Interviewer: What chemical problem does this site pose?

Designer: The target is a DUF7668 domain-containing protein from an unclassified Pseudomonas, possibly just one domain of it. Its helices mix charged and hydroxyl-bearing side chains with leucines, and nearby strands offer backbone groups for hydrogen bonding. Our binder, a nanobody, has to cover nonpolar surface without stranding polar groups away from water. All structures and effects here come from computation, and none from experiment.

Interviewer: The target sequence is: MRVLPHEASKELLSIITLLTNGQYQKIESLTSKGGLTADEMCRAIDDYGQKLTTPTSEELNSSIDAIKINCSNKEAWSIQLPLWTEEEGESDLTLEVTVTLSNGDGIQIQIENIHIL

The starting nanobody is: DVQLVESGGGLVQPGGSLRLSCAASGRTISNHLVGWFRQAPGKAREFVVAIYRDVPFNDAVSLEGRFTISRDNAKNTVYLQINSLRPEDTAVYYCASSGYFVLELIGDPDEYDYWGQGTLVTVSS

Co-folded model of the target and the binder:
């Protein structure tokens, strides 16, 4: 039984694709305030120094570590997933997000961090 | 369910402009992916542009800066502004929405759950 809805993993793949393409301002516009800014995302990727690639849906789904958050008013998950690079495949560079579901209103994603675990 | 109704089509001269509207009912579409597609006679349905939240996603073939998508969440409505109309823009324009955002599939009609009936745009020669 999946803890995280399938829809959330699809949207995470879309976010990863934008990261791979360096489209950080689009990500900032698509995600909740309080998360990383475009500049912070750019800096974290540049500091790591490897070229990102987009995983397959299957690779992403098998790598997601999701913990449901006990939240009084919304269904939410804390998610860690590795980013992929050309040189490494699955890498130590980790994307942390919070996913919140609204009833019928779609998925809210907040980018919490990009860092090496 | 979401019901989508397009409007604003009509006959226009080359070089003119139109604004198409896609009004939604049944549910709010503020967090939906909303796309515009078009279909000329005898052709496959073609992706034009989409919007997710406040971010547009364009098809380079159709655009040259002529198609602008926007939304008004208070009216539960998405707009397509078409400028510098050309005879080859003649088509039925369809609005579609999905509750999910999959970037690599935004141009795939099969990924949209709800469709309007379309509005005809005719650009005279």
């Amino acid at each position: 039984m999946r803890v995280l809805p399938h829809e959330a993993s699809k949207e995470l793949l879309s976010i990863i694709t934008l990261l791979t393409n360096g489209q950080y301002q689009k990500i900032e516009s698509l995600t909740s305030k309080g998360g990383l800014t475009a500049d912070e995302m750019c800096r974290a990727i540049d500091d790591y120094g490897q070229k990102l690639t987009t995983p397959t849906s299957e690779e992403l789904n098998s790598s997601i570590d999701a913990i449901k958050i006990n939240c009084s008013n919304k269904e939410a998950w804390s998610i860690q997933l590795p980013l992929w690079t050309e040189e490494e495949g699955e890498s130590d560079l980790t994307l942390e997000v919070t996913v919140t579901l609204s009833n019928g209103d779609g998925i809210q994603i907040q980018i919490e961090n990009i860092h090496i675990l | 369910d979401v019901q989508l109704v397009e409007s604003g089509g009509g006959l226009v001269q080359p070089g003119g402009s139109l604004r198409l509207s896609c009004a939604a009912s049944g549910r709010t579409i503020s967090n939906h992916l909303v796309g515009w597609f078009r279909q000329a006679p005898g052709k496959a349905r073609e992706f034009v542009v989409a919007i997710y939240r406040d971010v547009p996603f364009n098809d380079a073939v159709s655009l040259e800066g002529r198609f602008t998508i926007s939304r008004d969440n208070a009216k539960n409505t998405v707009y397509l502004q078409i400028n510098s109309l050309r005879p080859e823009d003649t088509a039925v324009y369809y609005c579609a929405s999905s509750g999910y955002f999959v970037l690599e599939l935004i141009g795939d009609p099969d990924e949209y759950d709800y469709w309007g009936q379309g509005t005809l745009v005719t650009v005279s020669s």

How do they meet?

Designer: Through the nanobody's three binding loops, with residues numbered sequentially along each chain and not by an antibody scheme. CDR1 reaches the target's Gly104 and Asp105. CDR2 lies over its Glu11, Lys26, Ser29 and Leu30 and hydrogen-bonds to its Ile107 and Gln108. CDR3 follows a target helix from Glu7 to Leu18.

Interviewer: What does p.Phe101Leu, in CDR3, do?

Designer: It is predicted to be tolerated, with no real change. Phe101 rests against the target's Glu11 and Ser14. The smaller leucine stays against Ser14 and hydrogen-bonds to it through its own backbone, but loses Glu11, while the binder's Asn31 stops packing against the target's Asp105. Gains and losses may cancel. The starting sequence remains the working design.

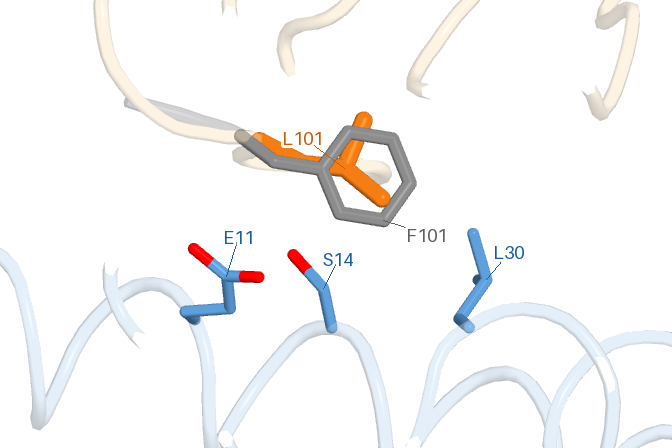
The p.Phe101Leu swap beside target Glu11, Ser14 and Leu30, with the old side chain gray, the new one orange and target residues blue. These views use one predicted model apiece and draw its polar contacts as dashes; the discussion ignores those that don't recur across predictions.

Interviewer: And p.Tyr100Phe, next door?

Designer: The predicted effect is neutral. Either ring lies against the target's Glu7, and the swap removes only the hydroxyl, which suggests that this group contributes little here. Tyr100 stays.

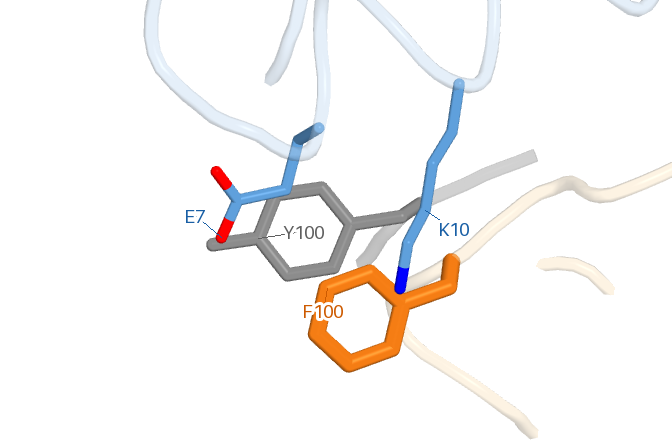
The p.Tyr100Phe swap with target Glu7 and Lys10.

Interviewer: How does p.Leu103Met fare, further along that loop?

Designer: It is predicted to be severely damaging. Leu103 sits against the target's Ser14, Thr17 and Leu18, with its backbone hydrogen-bonded to Ser14. The methionine variant has no reliable docked structure, so there are no new contacts to read. Methionine is also hydrophobic, but unbranched and more flexible, so I infer that leucine's shape matters. We keep it.

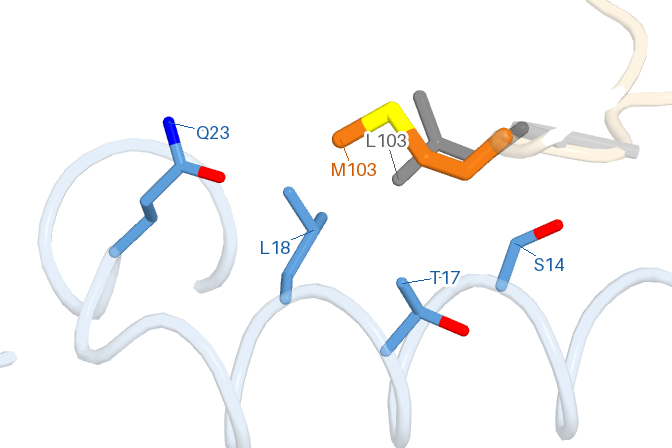
The p.Leu103Met swap with target Ser14, Thr17, Leu18 and Gln23.

Interviewer: What about p.Val102Ala, also in CDR3?

Designer: The modelled interaction gets stronger. Valine presses against the target's Lys10, whereas alanine only grazes Lys10 and Ser14. Less contact doesn't itself explain a gain. Possibly valine, which branches right beside the backbone, keeps the loop from settling against the helix. This variant becomes the working design.

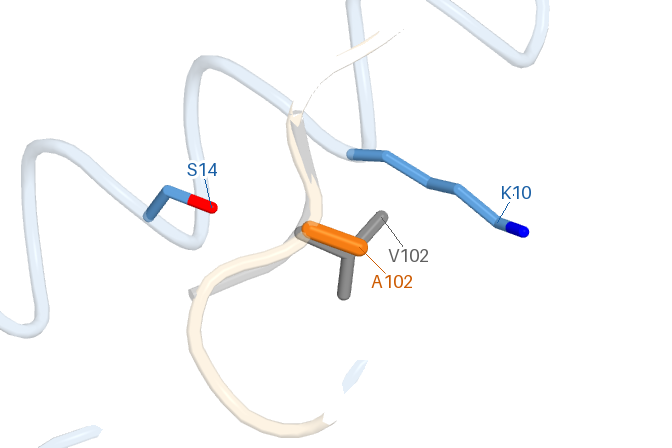
The p.Val102Ala swap with target Lys10 and Ser14.

Interviewer: In CDR2, what comes of p.Arg53Asn?

Designer: That variant is far less likely to bind, by the model. Arg53 lies along the target's Leu30 and hydrogen-bonds to the backbone of its Ile107, linking helix and strand. With asparagine, the binder can't be placed with any certainty. Asparagine can donate hydrogen bonds too, but it probably lacks the reach to do both jobs. Arg53 is retained.

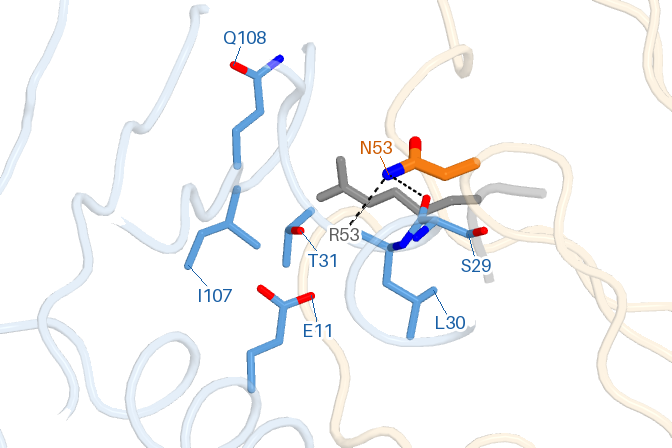
The p.Arg53Asn swap with target Glu11, Ser29, Leu30, Thr31, Ile107 and Gln108.

Interviewer: And p.Pro56Leu, in the same loop?

Designer: The predicted effect is strongly negative. Pro56 contributes through its backbone, which hydrogen-bonds to the target's Lys26, and the leucine variant yields no trustworthy complex. Proline's ring restricts backbone rotation, so it may hold CDR2 in a shape that presents this bond and the neighboring side chains. The proline stays.

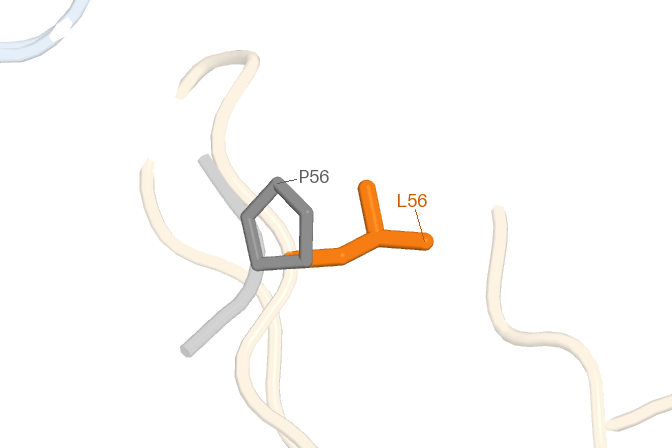
The p.Pro56Leu swap, with no target residue close enough to be drawn.

Interviewer: Where does p.Phe57Gln lead?

Designer: It is predicted to destabilize the complex greatly. The binder's Phe57 only brushes the target's Leu18, Lys26 and Leu30, yet with glutamine the docking becomes uncertain. Such light contacts don't account for so large a loss. The ring may shelter the two leucines from water or brace its own loop, which a polar amide would do poorly. We keep Phe57.

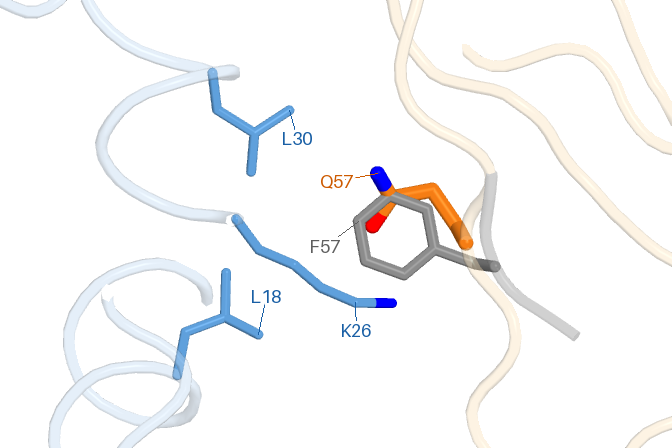
The p.Phe57Gln swap, laid onto the earlier design's pose, with target Leu18, Lys26 and Leu30.

Interviewer: What happens with p.Val55Glu, also in CDR2?

Designer: The modelled interaction gets weaker. Like valine, glutamate touches the target's Lys26, Ser29 and Leu30. It even adds a hydrogen bond to Ser29, and the binder's Arg53 gains one to the Leu30 backbone. My inference is that partly burying a carboxylate beside a leucine costs more in lost hydration than those bonds repay. Val55 remains.

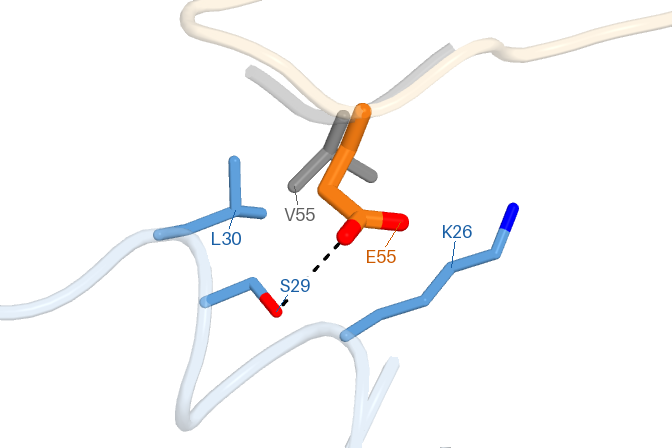
The p.Val55Glu swap with target Lys26, Ser29 and Leu30.

Interviewer: What does p.Phe101Leu do now that Ala102 is in place?

Designer: Here it is predicted to be advantageous. Phenylalanine contacts the target's Glu11 and Ser14, with a backbone hydrogen bond to Ser14. Leucine keeps all that and adds a backbone hydrogen bond to Glu11, while the binder's Ala102 settles against the target's Lys10. The same swap is neutral beside Val102, so the smaller neighbor seems to let the loop take advantage of leucine. The working design now carries both swaps.

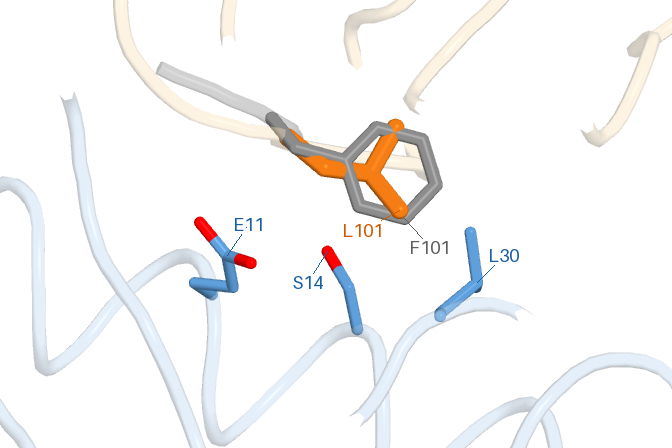
The p.Phe101Leu swap with target Glu11, Ser14 and Leu30.

Interviewer: From there, what about p.Leu101Tyr?

Designer: The model makes binding much less likely. Leucine's close fit and backbone bonds to the target's Glu11 and Ser14 give way to an unresolved binding position. Phenylalanine is accommodated here, so an aromatic ring alone can't be the trouble. Tyrosine's hydroxyl may lack room or a partner. Leu101 stays.

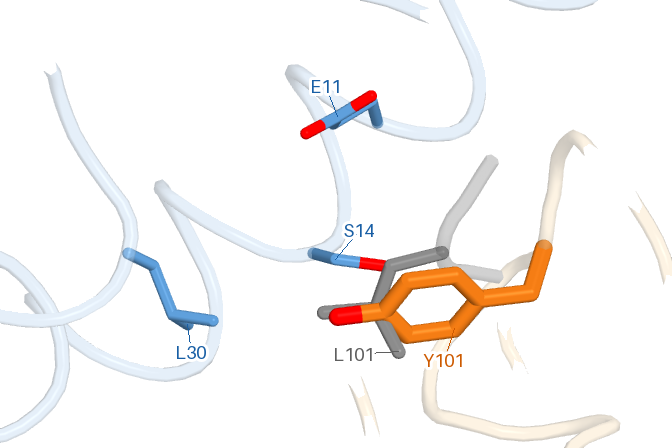
The p.Leu101Tyr swap with target Glu11, Ser14 and Leu30.

Interviewer: And p.Leu101Gln?

Designer: The predicted effect is heavily negative, and no dependable arrangement emerges. Glutamine is near leucine in size, and the target's Glu11 and Ser14 might look like natural partners for an amide. But leucine bonds to them through its backbone, and its side chain probably serves as a nonpolar filler. The working design is unchanged.

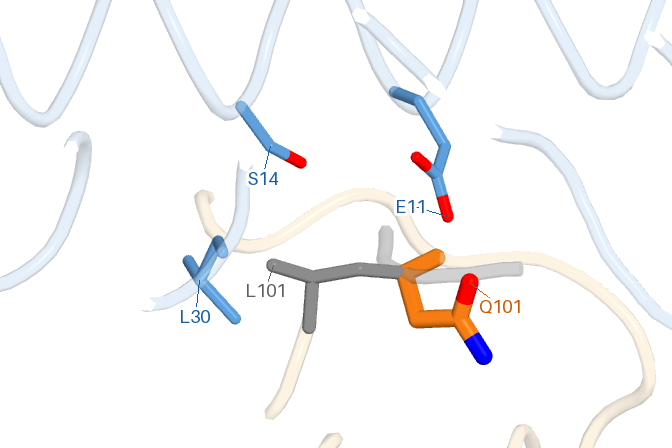
The p.Leu101Gln swap with target Glu11, Ser14 and Leu30.

Interviewer: What is the result of p.Leu101Gly?

Designer: It is predicted to be very damaging, leaving no credible placement on the target. Glycine could in principle make the same backbone bonds, but it removes the side chain lying against the target's Glu11 and Ser14 and loosens the loop. Together, the variants suggest that this position needs nonpolar bulk, so leucine is kept.

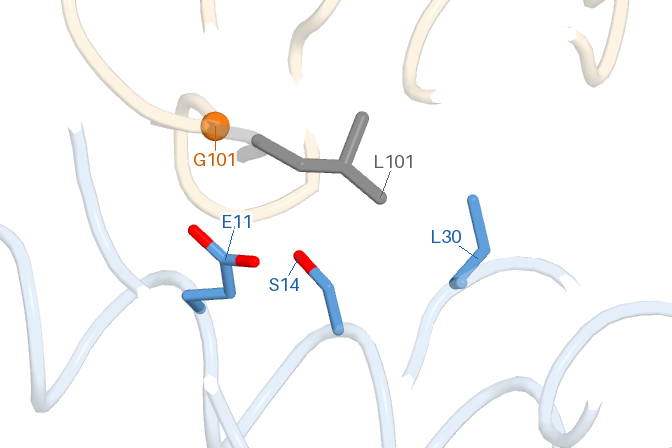
The p.Leu101Gly swap, laid onto the earlier design's pose, with target Glu11, Ser14 and Leu30.

Interviewer: Over in CDR1, how does p.Arg27Leu turn out?

Designer: It is predicted to stabilize the complex. In the working design, Arg27 leans on the target's Gly104 without the hydrogen bond it has at the start. Leucine merely skims the target's Asp105, but the binder's His32 now rests against that aspartate. The benefit may therefore be indirect, with CDR1 seating differently once the long charged side chain is gone. Leu27 joins the working design.

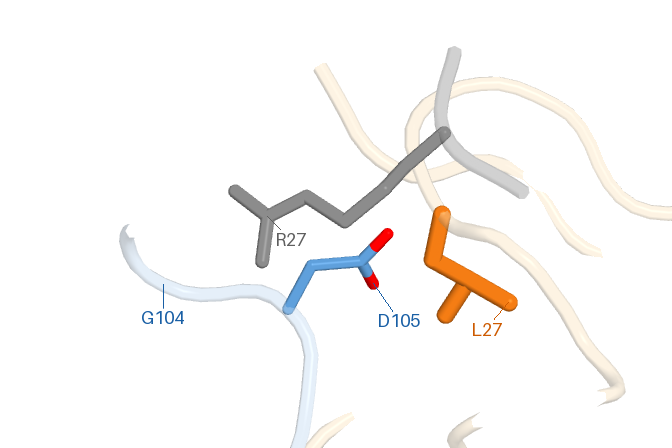
The p.Arg27Leu swap with target Gly104 and Asp105.

Interviewer: What does p.Val55Tyr do in CDR2?

Designer: The modelled interaction gets much weaker. Valine at this point touches the target's Lys26 and Leu30. Tyrosine contacts Lys26 and hydrogen-bonds to it but gives up Leu30, and over in CDR3, Leu103 loses the target's Thr17. The large ring may shift the whole binder. As with glutamate, a new hydrogen bond doesn't appear to compensate for losing a compact nonpolar side chain. Valine stays.

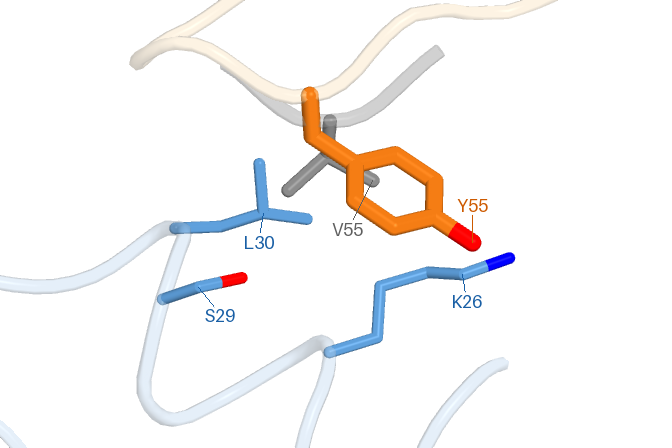
The p.Val55Tyr swap with target Lys26, Ser29 and Leu30.

Interviewer: And p.Leu103Asn, in CDR3?

Designer: It is predicted to destabilize the complex severely, and no convincing bound structure results. Asparagine branches much as leucine does, but would bring a polar amide to the target's Ser14, Thr17 and Leu18. Taken with methionine, this suggests that the spot needs both leucine's shape and its hydrophobicity. Leu103 is retained.

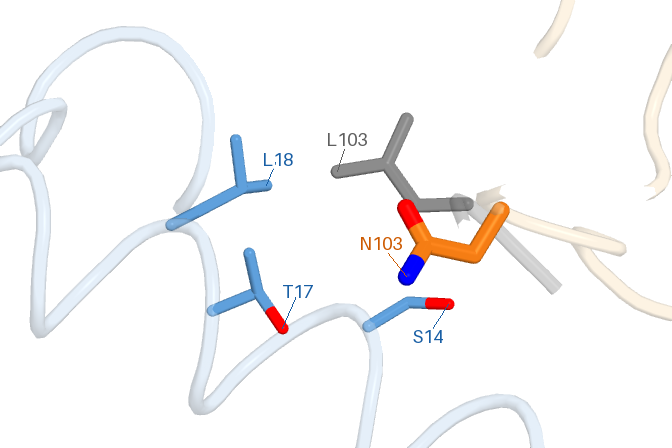
The p.Leu103Asn swap with target Ser14, Thr17 and Leu18.

Interviewer: Which design comes out best overall?

Designer: The one carrying p.Arg27Leu + p.Phe101Leu + p.Val102Ala. It is far more likely to bind than the starting nanobody, by the model, and its interface is predicted with confidence.

Its sequence is: DVQLVESGGGLVQPGGSLRLSCAASGLTISNHLVGWFRQAPGKAREFVVAIYRDVPFNDAVSLEGRFTISRDNAKNTVYLQINSLRPEDTAVYYCASSGYLALELIGDPDEYDYWGQGTLVTVSS

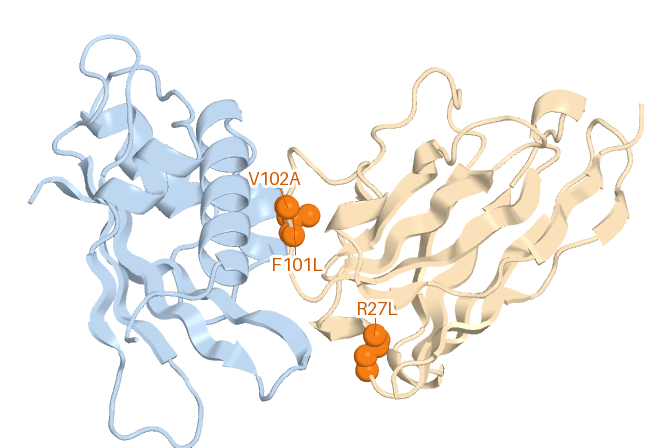
The whole final complex, with the target pale blue, the binder pale orange and the side chains that differ from the start as orange spheres.

Interviewer: So what does this target want from a binder?

Designer: In CDR3, the predictions favor leucines at 101 and 103, which cover the target helix from Glu11 to Leu18 while their backbones supply the hydrogen bonds. Between them, a small alanine is favored against the target's Lys10. Position 100 accepts either tyrosine or phenylalanine in the starting design.

In CDR2, they favor compact Val55 and aromatic Phe57 around the target's Leu30, rigid Pro56 between them, and long Arg53 reaching the target's Ile107 backbone. In CDR1, leucine is preferred to arginine at 27, with Thr28, Asn31 and His32 engaging the target's Asp105. The final model also has binder Tyr52 hydrogen-bonded to target Glu11 and binder Glu111 in a salt bridge with target Lys10, though no variant tests those pairs.

The predictions disfavor polar side chains at 55, 57, 101 and 103, glycine at 101, methionine at 103, shortening Arg53 to asparagine, and trading Pro56 for leucine. Overall, they favor well-fitted nonpolar side chains over added side-chain hydrogen bonds, with each swap judged alongside its neighbors.